The target is an ATPase from Paenibacillus.

Target sequence: MITSTTTLTMTRRFEFTAERVFDAWVNPEMMSKWLFNPEEKANFVENDFCVGGSYRIRDPKEGEAIGKYLEIDKPFKLVFTFQIPKYSETIDRITVLLEPIDGGCEMTFTQEIVVPHEQGWTTEDIEKAHREFRDGSEQGWNNMFDVLVKHLSNRNNPQK

Starting minibinder, 93 residues: MSKRELYEEIRRRLREAGTPLARKVLAIVEELYDPESEKGLSLIEFRKLYAMVPEGGIRPDLAYFAFQSVNALRAGDPEEALRALDKAIELAQ

Predicted complex (target, then binder):
């Protein structure tokens, strides 16, 4: 399978500390609420949180997202792989950087997106696919980050 | 226009187009319709559209516009939903 890569970079400011945002990325209770499943339903999450460890997030309807942790520098940096085997053989690399700022933190999210090619694609076809994968992925991540913010805002709410 | 009215209009246009690809898009729209959701489509739902649209591989332009249409439907944005739908139907010819 012929592939190429395109890089998505997003910057987002949060009114939460880097520690809280980092915890949301790696804590199974939080991951189940927002990561790869923005619909508030709890998912099954397995998370062996160490370098070389694996994560798996199962959505009852959509299959699962899986990956491995490549770098961990809590609470500042997380690098991991991302794959949805039901839909693609491709494996992306994601980097999350969290910089403390006054009143919260700034996240720099980077995804190296592996784009599979159809037979006979021209350079123009590849460039169009790159833009569309970046744009669709960015919209999907923004929707998920909105869910993340909602859950971080409600985190101290008593369980009922 | 309500989300339900917009959803039915989207279905009507896809049925009228009637091509094999338009029928696949229609099935996906019906699967992703959730009138009680206040949130847009996730990254996983985007990747699902890519996997499900054309035979013999990924057609990113069709999947992209189908995603845009359903995402706008969930946001209650009729103008964007129908604009993206028209592009998807053109590509599904």
């Amino acid at each position: 399978m012929i592939t190429s890569t395109t890089t998505l970079t997003m910057t987002r400011r949060f009114e939460f500390t880097a520690e809280r945002v980092f915890d949301a990325w790696v804590n199974p209770e939080m991951m189940s609420k927002w990561l790869f499943n923005p619909e508030e339903k709890a998912n099954f999450v397995e998370n062996d949180f160490c370098v070389g460890g694996s994560y798996r997030i199962r959505d009852p309807k959509e299959g699962e997202a899986i990956g491995k942790y490549l770098e961990i520098d809590k609470p500042f940096k997380l690098v991991f792989t991302f794959q949805i085997p039901k839909y693609s053989e491709t494996i992306d690399r994601i980097t999350v950087l969290l910089e403390p700022i006054d009143g919260g933190c700034e996240m720099t999210f980077t995804q190296e997106i592996v784009v599979p090619h159809e037979q006979g694609w021209t350079t123009e076809d590849i460039e169009k696919a790159h833009r569309e994968f970046r744009d669709g992925s960015e919209q999907g991540w923004n929707n998920m980050f909105d869910v993340l913010v909602k859950h971080l805002s409600n985190r101290n709410n008593p369980q009922k | 226009m309500s989300k339900r009215e917009l959803y039915e209009e989207i279905r009507r246009r896809l049925r009228e187009a009637g091509t094999p690809l338009a029928r696949k898009v229609l099935a996906i729209v019906e699967e992703l319709y959730d009138p009680e959701s206040e949130k847009g489509l996730s990254l996983i739902e985007f990747r699902k559209l890519y996997a499900m649209v054309p035979e013999g591989g990924i057609r990113p332009d069709l999947a992209y516009f189908a995603f845009q249409s359903v995402n706008a439907l969930r946001a209650g944005d009729p103008e964007e939903a129908l604009r993206a739908l028209d592009k998807a139907i053109e590509l599904a010819q």

All the structures and effects below are model predictions, and none has been tested experimentally.

## Candidate 1: R47V

The starting design is the first baseline. Its R47, in helix 3, rests against target I84 and forms a salt bridge with target D92. Introducing R47V sharply lowers the predicted affinity, and the model can no longer place the binder reliably. Valine is short and uncharged, so it probably leaves D92 without a partner. R47 stays.

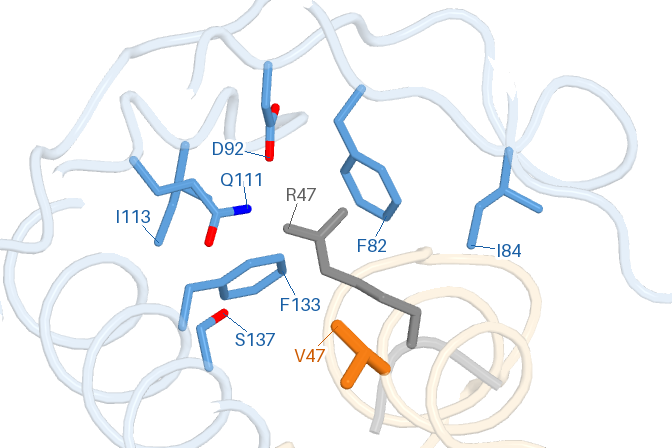
R47V near target I84, D92 and F133, with the old side chain in gray, the new one in orange and target residues in blue. Only one of the repeated predictions is pictured each time, with dashes for its possible hydrogen bonds; a bond that most other predictions lack is treated as absent in the text.

## Candidate 2: R47K

R47K keeps the positive charge on the side chain that meets target I84 and D92. Here's what it does in the model: it lowers affinity. The bound arrangement is uncertain, but charge alone seems insufficient, perhaps because lysine lacks arginine's reach and its broad hydrogen-bonding tip. The baseline is unchanged.

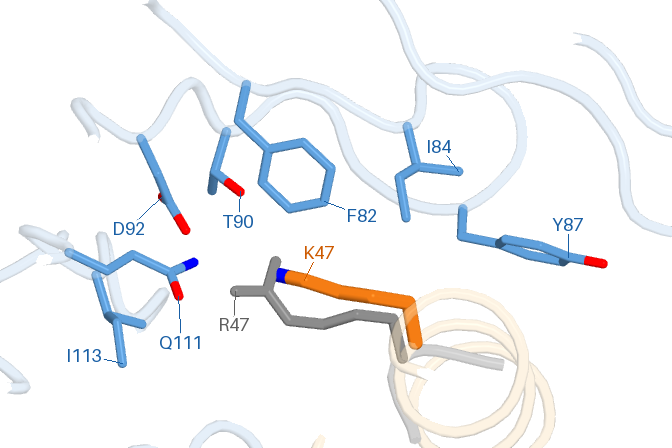
R47K with target I84, Y87, T90 and D92.

## Candidate 3: N71H

Binder N71, in helix 4, hydrogen-bonds to target N143. With N71H, the predicted interface is worse than the baseline's, and there is no dependable structure to inspect. Histidine can also hydrogen-bond, but its ring may fit this polar spot less well than a small amide does. N71 stays.

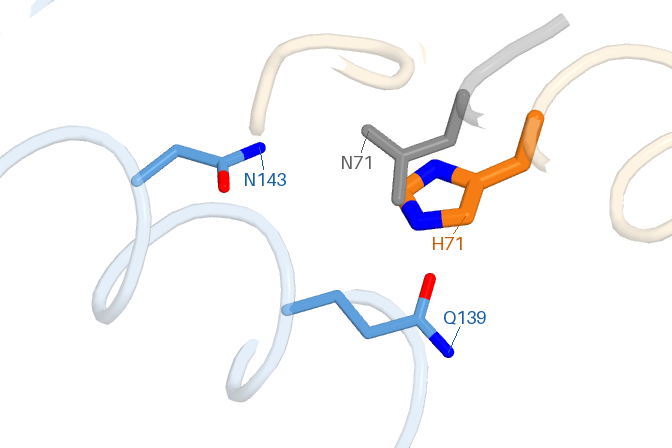
N71H beside target Q139 and N143.

## Candidate 4: L43K

Binder L43, in helix 3, nestles against target F82, S137 and W141. Carrying L43K, the design is predicted to be a much weaker binder than the baseline, and it finds no convincing fit. The likely cost is burying a charge among aromatic rings, which make up poorly for the water it must shed. The mutation is dropped.

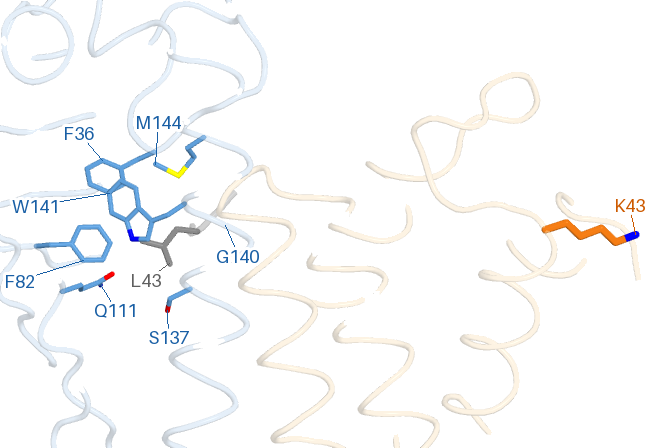
L43K laid onto the baseline's pose, among target F36, F82, S137, W141 and M144.

## Candidate 5: I44E

Next along the helix, binder I44 touches target F36, E62 and I84. Variant I44E behaves in the model as a badly compromised binder, with no settled position on the target. Glutamate probably gives up hydrophobic contact while bringing a negative charge close to target E62. I44 stays.

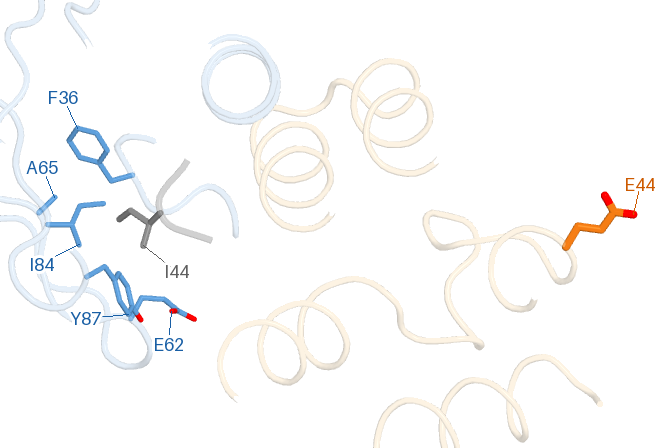
I44E overlaid on the baseline's pose, with target F36, E62, I84 and Y87.

## Candidate 6: F46N

Binder F46, also in helix 3, lies against F133 and G136 on a target helix. The F46N variant is expected to bind far less strongly, and its contacts cannot be read with confidence. A glycine leaves room on a helix surface for a large ring, and a small polar asparagine probably cannot cover that patch. F46 stays.

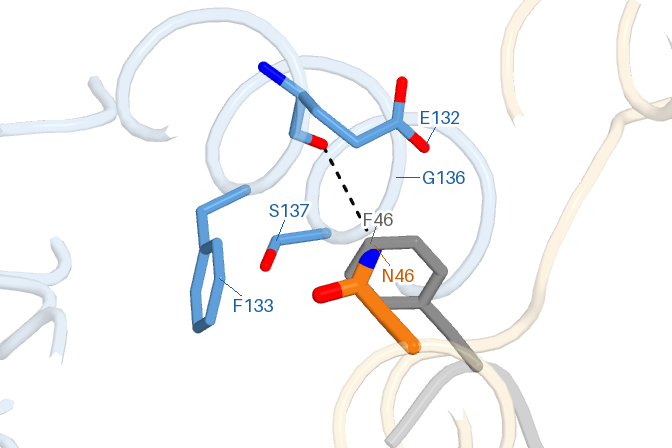
F46N facing target E132, F133, G136 and S137.

## Candidate 7: Q68G

Binder Q68, in helix 4, hydrogen-bonds to target Q139. Introducing Q68G greatly lowers the computed affinity and leaves the docking uncertain. Glycine cannot make that side-chain bond, but the larger cost may be its flexibility, which tends to destabilize a helix. The mutation is not kept.

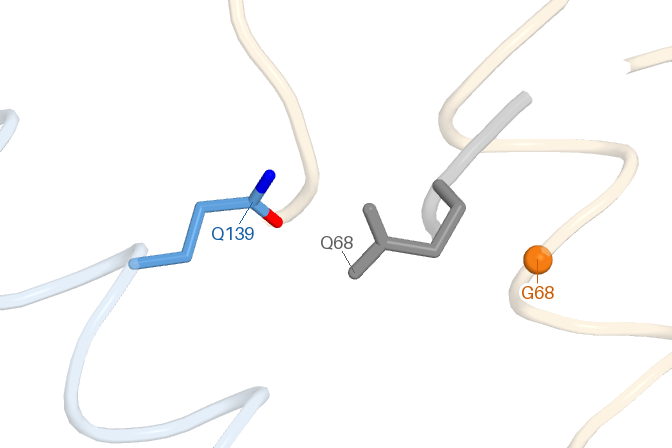
Q68G beside target Q139.

## Candidate 8: N71L

N71L replaces the binder amide that bonds to target N143 with a hydrophobic group of similar size. Here's the predicted effect: affinity falls. No trustworthy complex emerges, but together with N71H, this suggests that the position suits a side chain that is both compact and polar. The starting design remains the baseline.

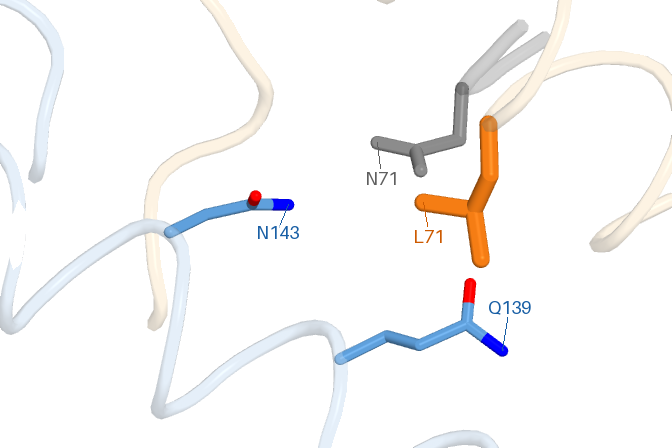
N71L laid onto the baseline's pose, near target Q139 and N143.

## Candidate 9: A63S

Binder A63, in helix 4, makes no consistent contact with the target. The modelled interface for A63S is far better than the baseline's, so this candidate becomes the new baseline.

The serine only grazes target E132, but contacts shift elsewhere. The backbone hydrogen bond from binder L41 moves from target N143 to Q139, binder L43 picks up target M144, and binder I44 picks up target Y87. Binder K39 and S42 lose their contacts with target V147 and M144, respectively. A hydroxyl near the glutamate may favor a slightly different seating, though so light a touch does not explain the size of the gain.

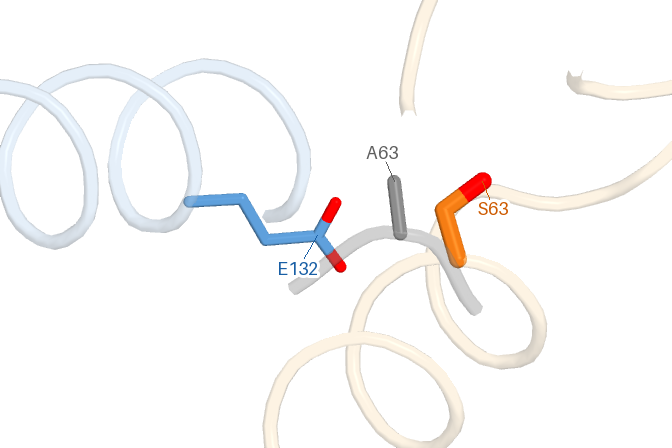
A63S next to target E132.

## Candidate 10: G40Y

Binder G40 sits in a loop that just brushes target Q139 and N143. With G40Y added, the design is predicted to bind much more weakly than the A63S baseline, and its placement becomes unreliable. The ring may be too bulky here, or the loop may need backbone angles that glycine adopts most easily. G40 stays.

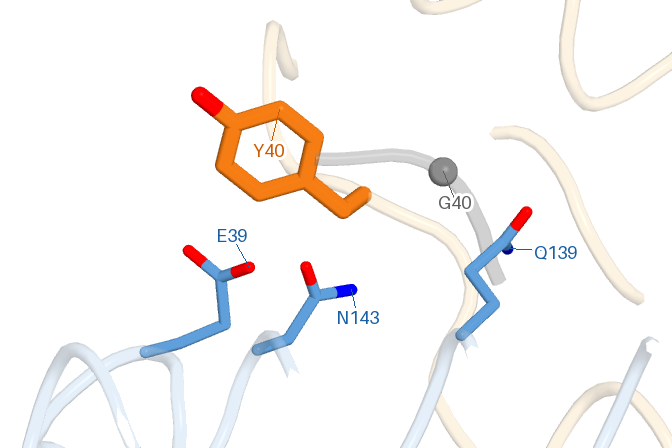
G40Y overlaid on the baseline's pose, with target E39, Q139 and N143.

## Candidate 11: R47K

R47K is now tried alongside A63S, where binder R47 still meets target I84 and D92. In the model, this variant behaves as a severely compromised binder.

Lysine retains both the I84 contact and the D92 salt bridge. However, binder K39, L41 and S42 return to their starting contacts, binder L43 loses target F36, and binder I44 loses target E62. Arginine's shape may help seat the whole binder in a way that a salt bridge alone does not. R47 stays.

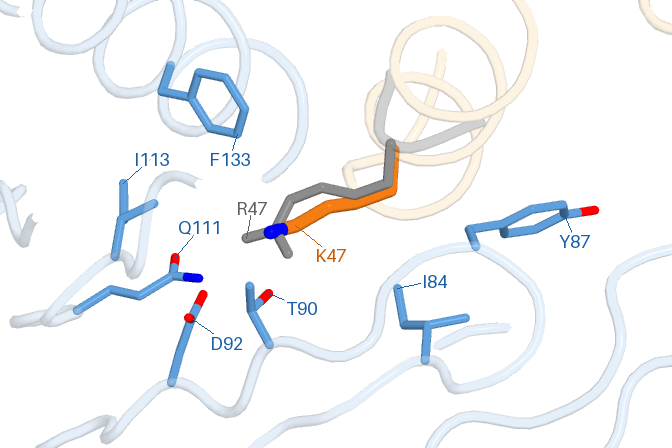
R47K with target I84, Y87, D92 and F133.

## Candidate 12: Q68K

In the current baseline, binder Q68 no longer has a persistent partner on the target. The Q68K variant is predicted to bind more strongly, making A63S+Q68K the baseline.

Lysine shows no persistent contact in this candidate either, so the contacts do not explain the gain. Unlike glycine, it is comfortable in a helix, and its charge may be drawn from a distance toward the acidic target helix carrying E132 and D135.

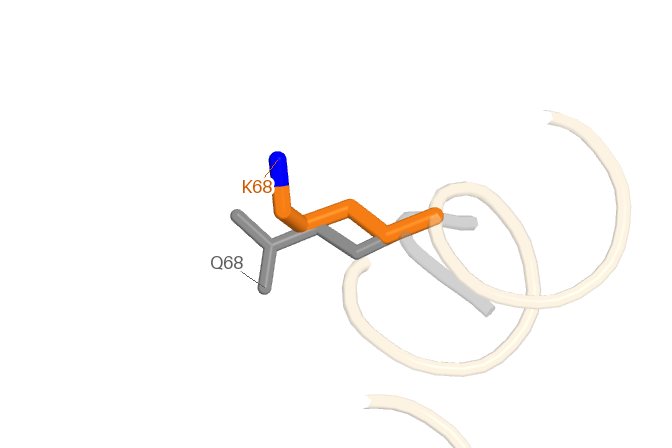
Q68K on the binder, with no target residue close enough to be drawn.

## Candidate 13: R47V

R47V is tried on A63S+Q68K, again replacing the arginine that touches target I84 and pairs with target D92. Introducing it steeply lowers the predicted affinity, and the model settles on no clear complex. The two accepted mutations apparently cannot make up for the lost reach and charge, so the baseline holds.

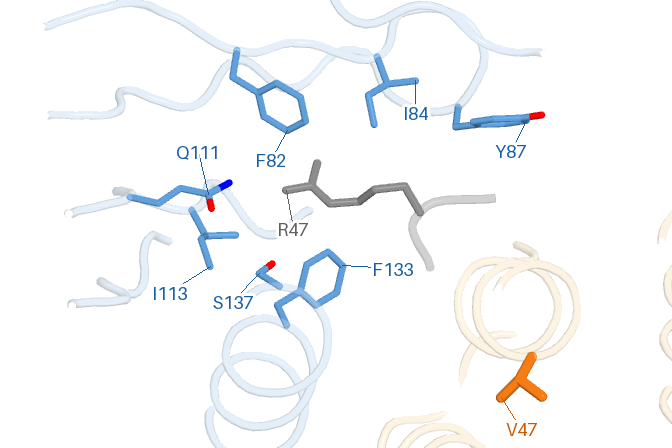
R47V laid onto the baseline's pose, near target F82, I84, Y87 and F133.

## Candidate 14: P54R

Binder P54, toward the end of helix 3, has no regular contact with the target. Here's what P54R does to the predicted affinity: it raises it greatly. The baseline becomes A63S+Q68K+P54R.

The arginine forms salt bridges with target E89 and E118 and leans on target P116. It probably helps by reaching acidic loops that proline could not engage.

Elsewhere, binder R47 gains contact with target F133, and binder P60 with target K128. Binder S37 and Y50 lose hydrogen bonds to target E39 and E132, respectively, binder D61 loses its salt bridge to target K128, and binder D34 comes near the similarly charged target E39. The gains seem to outweigh these costs.

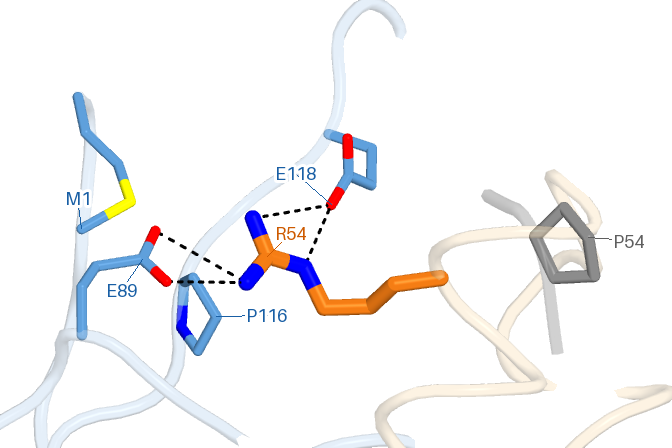
P54R with target E89, P116 and E118.

## Candidate 15: I44V

Binder I44 now rests on target I84 and Y87. Carrying I44V, the design is expected to bind about as well as the baseline. Valine keeps both contacts and also touches target E62. Set beside I44E, this suggests that hydrophobic character matters more here than exact size. The baseline keeps I44.

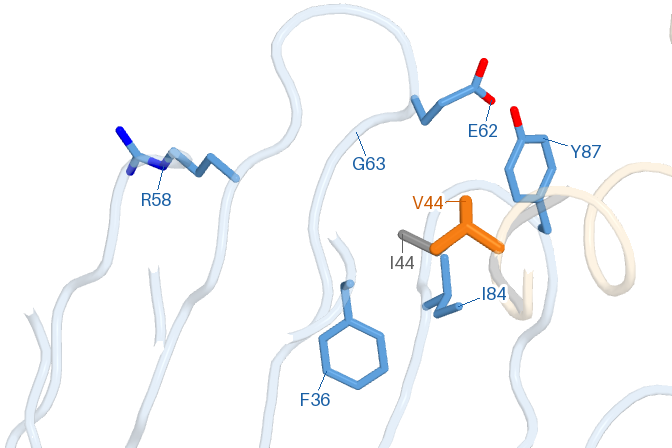
I44V among target F36, E62, I84 and Y87.

## Candidate 16: Y64F

Binder Y64, in helix 4, lies along target K128, R131 and E132, with a backbone hydrogen bond to E132 and another hydrogen bond to target D135. Variant Y64F behaves in the model as roughly equivalent to the baseline. Phenylalanine keeps the packing but shows neither hydrogen bond, so the ring probably supplies most of this position's value. Y64 stays.

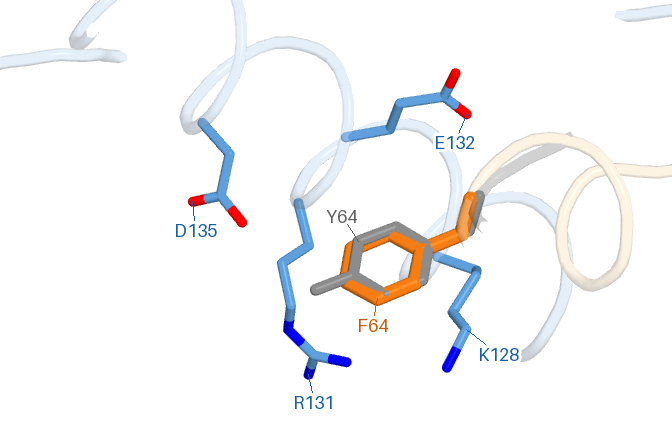
Y64F against target K128, R131, E132 and D135.

## Candidate 17: L43F

Binder L43 is now surrounded by target F36, F82, S137, W141 and M144. The L43F variant is predicted to bind about as strongly as the baseline.

The ring keeps those neighbors and adds target I84 and G140. Binder I44 gains target F36, binder P60 loses target A129, and binder D34 is no longer close to target E39. The pocket seems to accept a larger hydrophobic residue without rewarding the added contact. L43 stays.

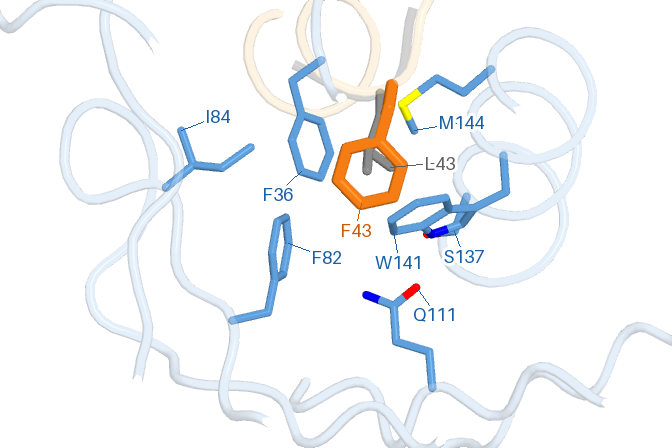
L43F among target F36, F82, I84, W141 and M144.

## The best design and what the target favors

The best design is A63S+Q68K+P54R, which ranks far above the start and has a confidently predicted interface.

Final sequence: MSKRELYEEIRRRLREAGTPLARKVLAIVEELYDPESEKGLSLIEFRKLYAMVREGGIRPDLSYFAFKSVNALRAGDPEEALRALDKAIELAQ

In this complex, binder S63 hydrogen-bonds to target E132 and binder K68 forms a salt bridge with target D135. Neither bond was evident when its mutation first went in, so they are only tentative explanations for those gains.

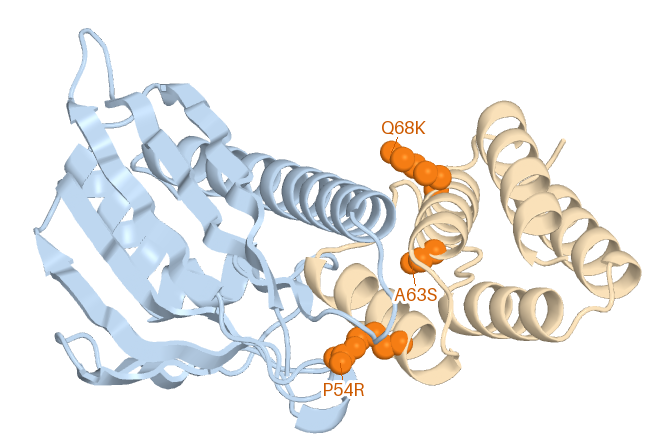
The final complex, with the target in pale blue, the binder in pale orange and the side chains changed by A63S+Q68K+P54R as orange spheres.

The predictions favor a hydrophobic core on binder helix 3. Position 43 takes leucine or phenylalanine in the pocket around target F82 and W141, position 44 takes isoleucine or valine against target I84 and Y87, and F46 covers target F133 and G136. The charged or polar replacements tried at these positions all carry large predicted penalties.

Around that core, they favor partners for the target's acidic residues: binder R47 for D92, R54 for E89 and E118, S63 for E132 and, less certainly, K68 for D135. Binder position 64 does about equally well with tyrosine or phenylalanine, and position 71 prefers asparagine, which bonds to target Q139 in the final model.

The changes to avoid in the binder, according to the predictions, are adding polarity to the core, replacing R47 even with lysine, putting histidine or leucine at 71, placing glycine in the helix at 68, and swapping loop residue G40 for a bulky ring.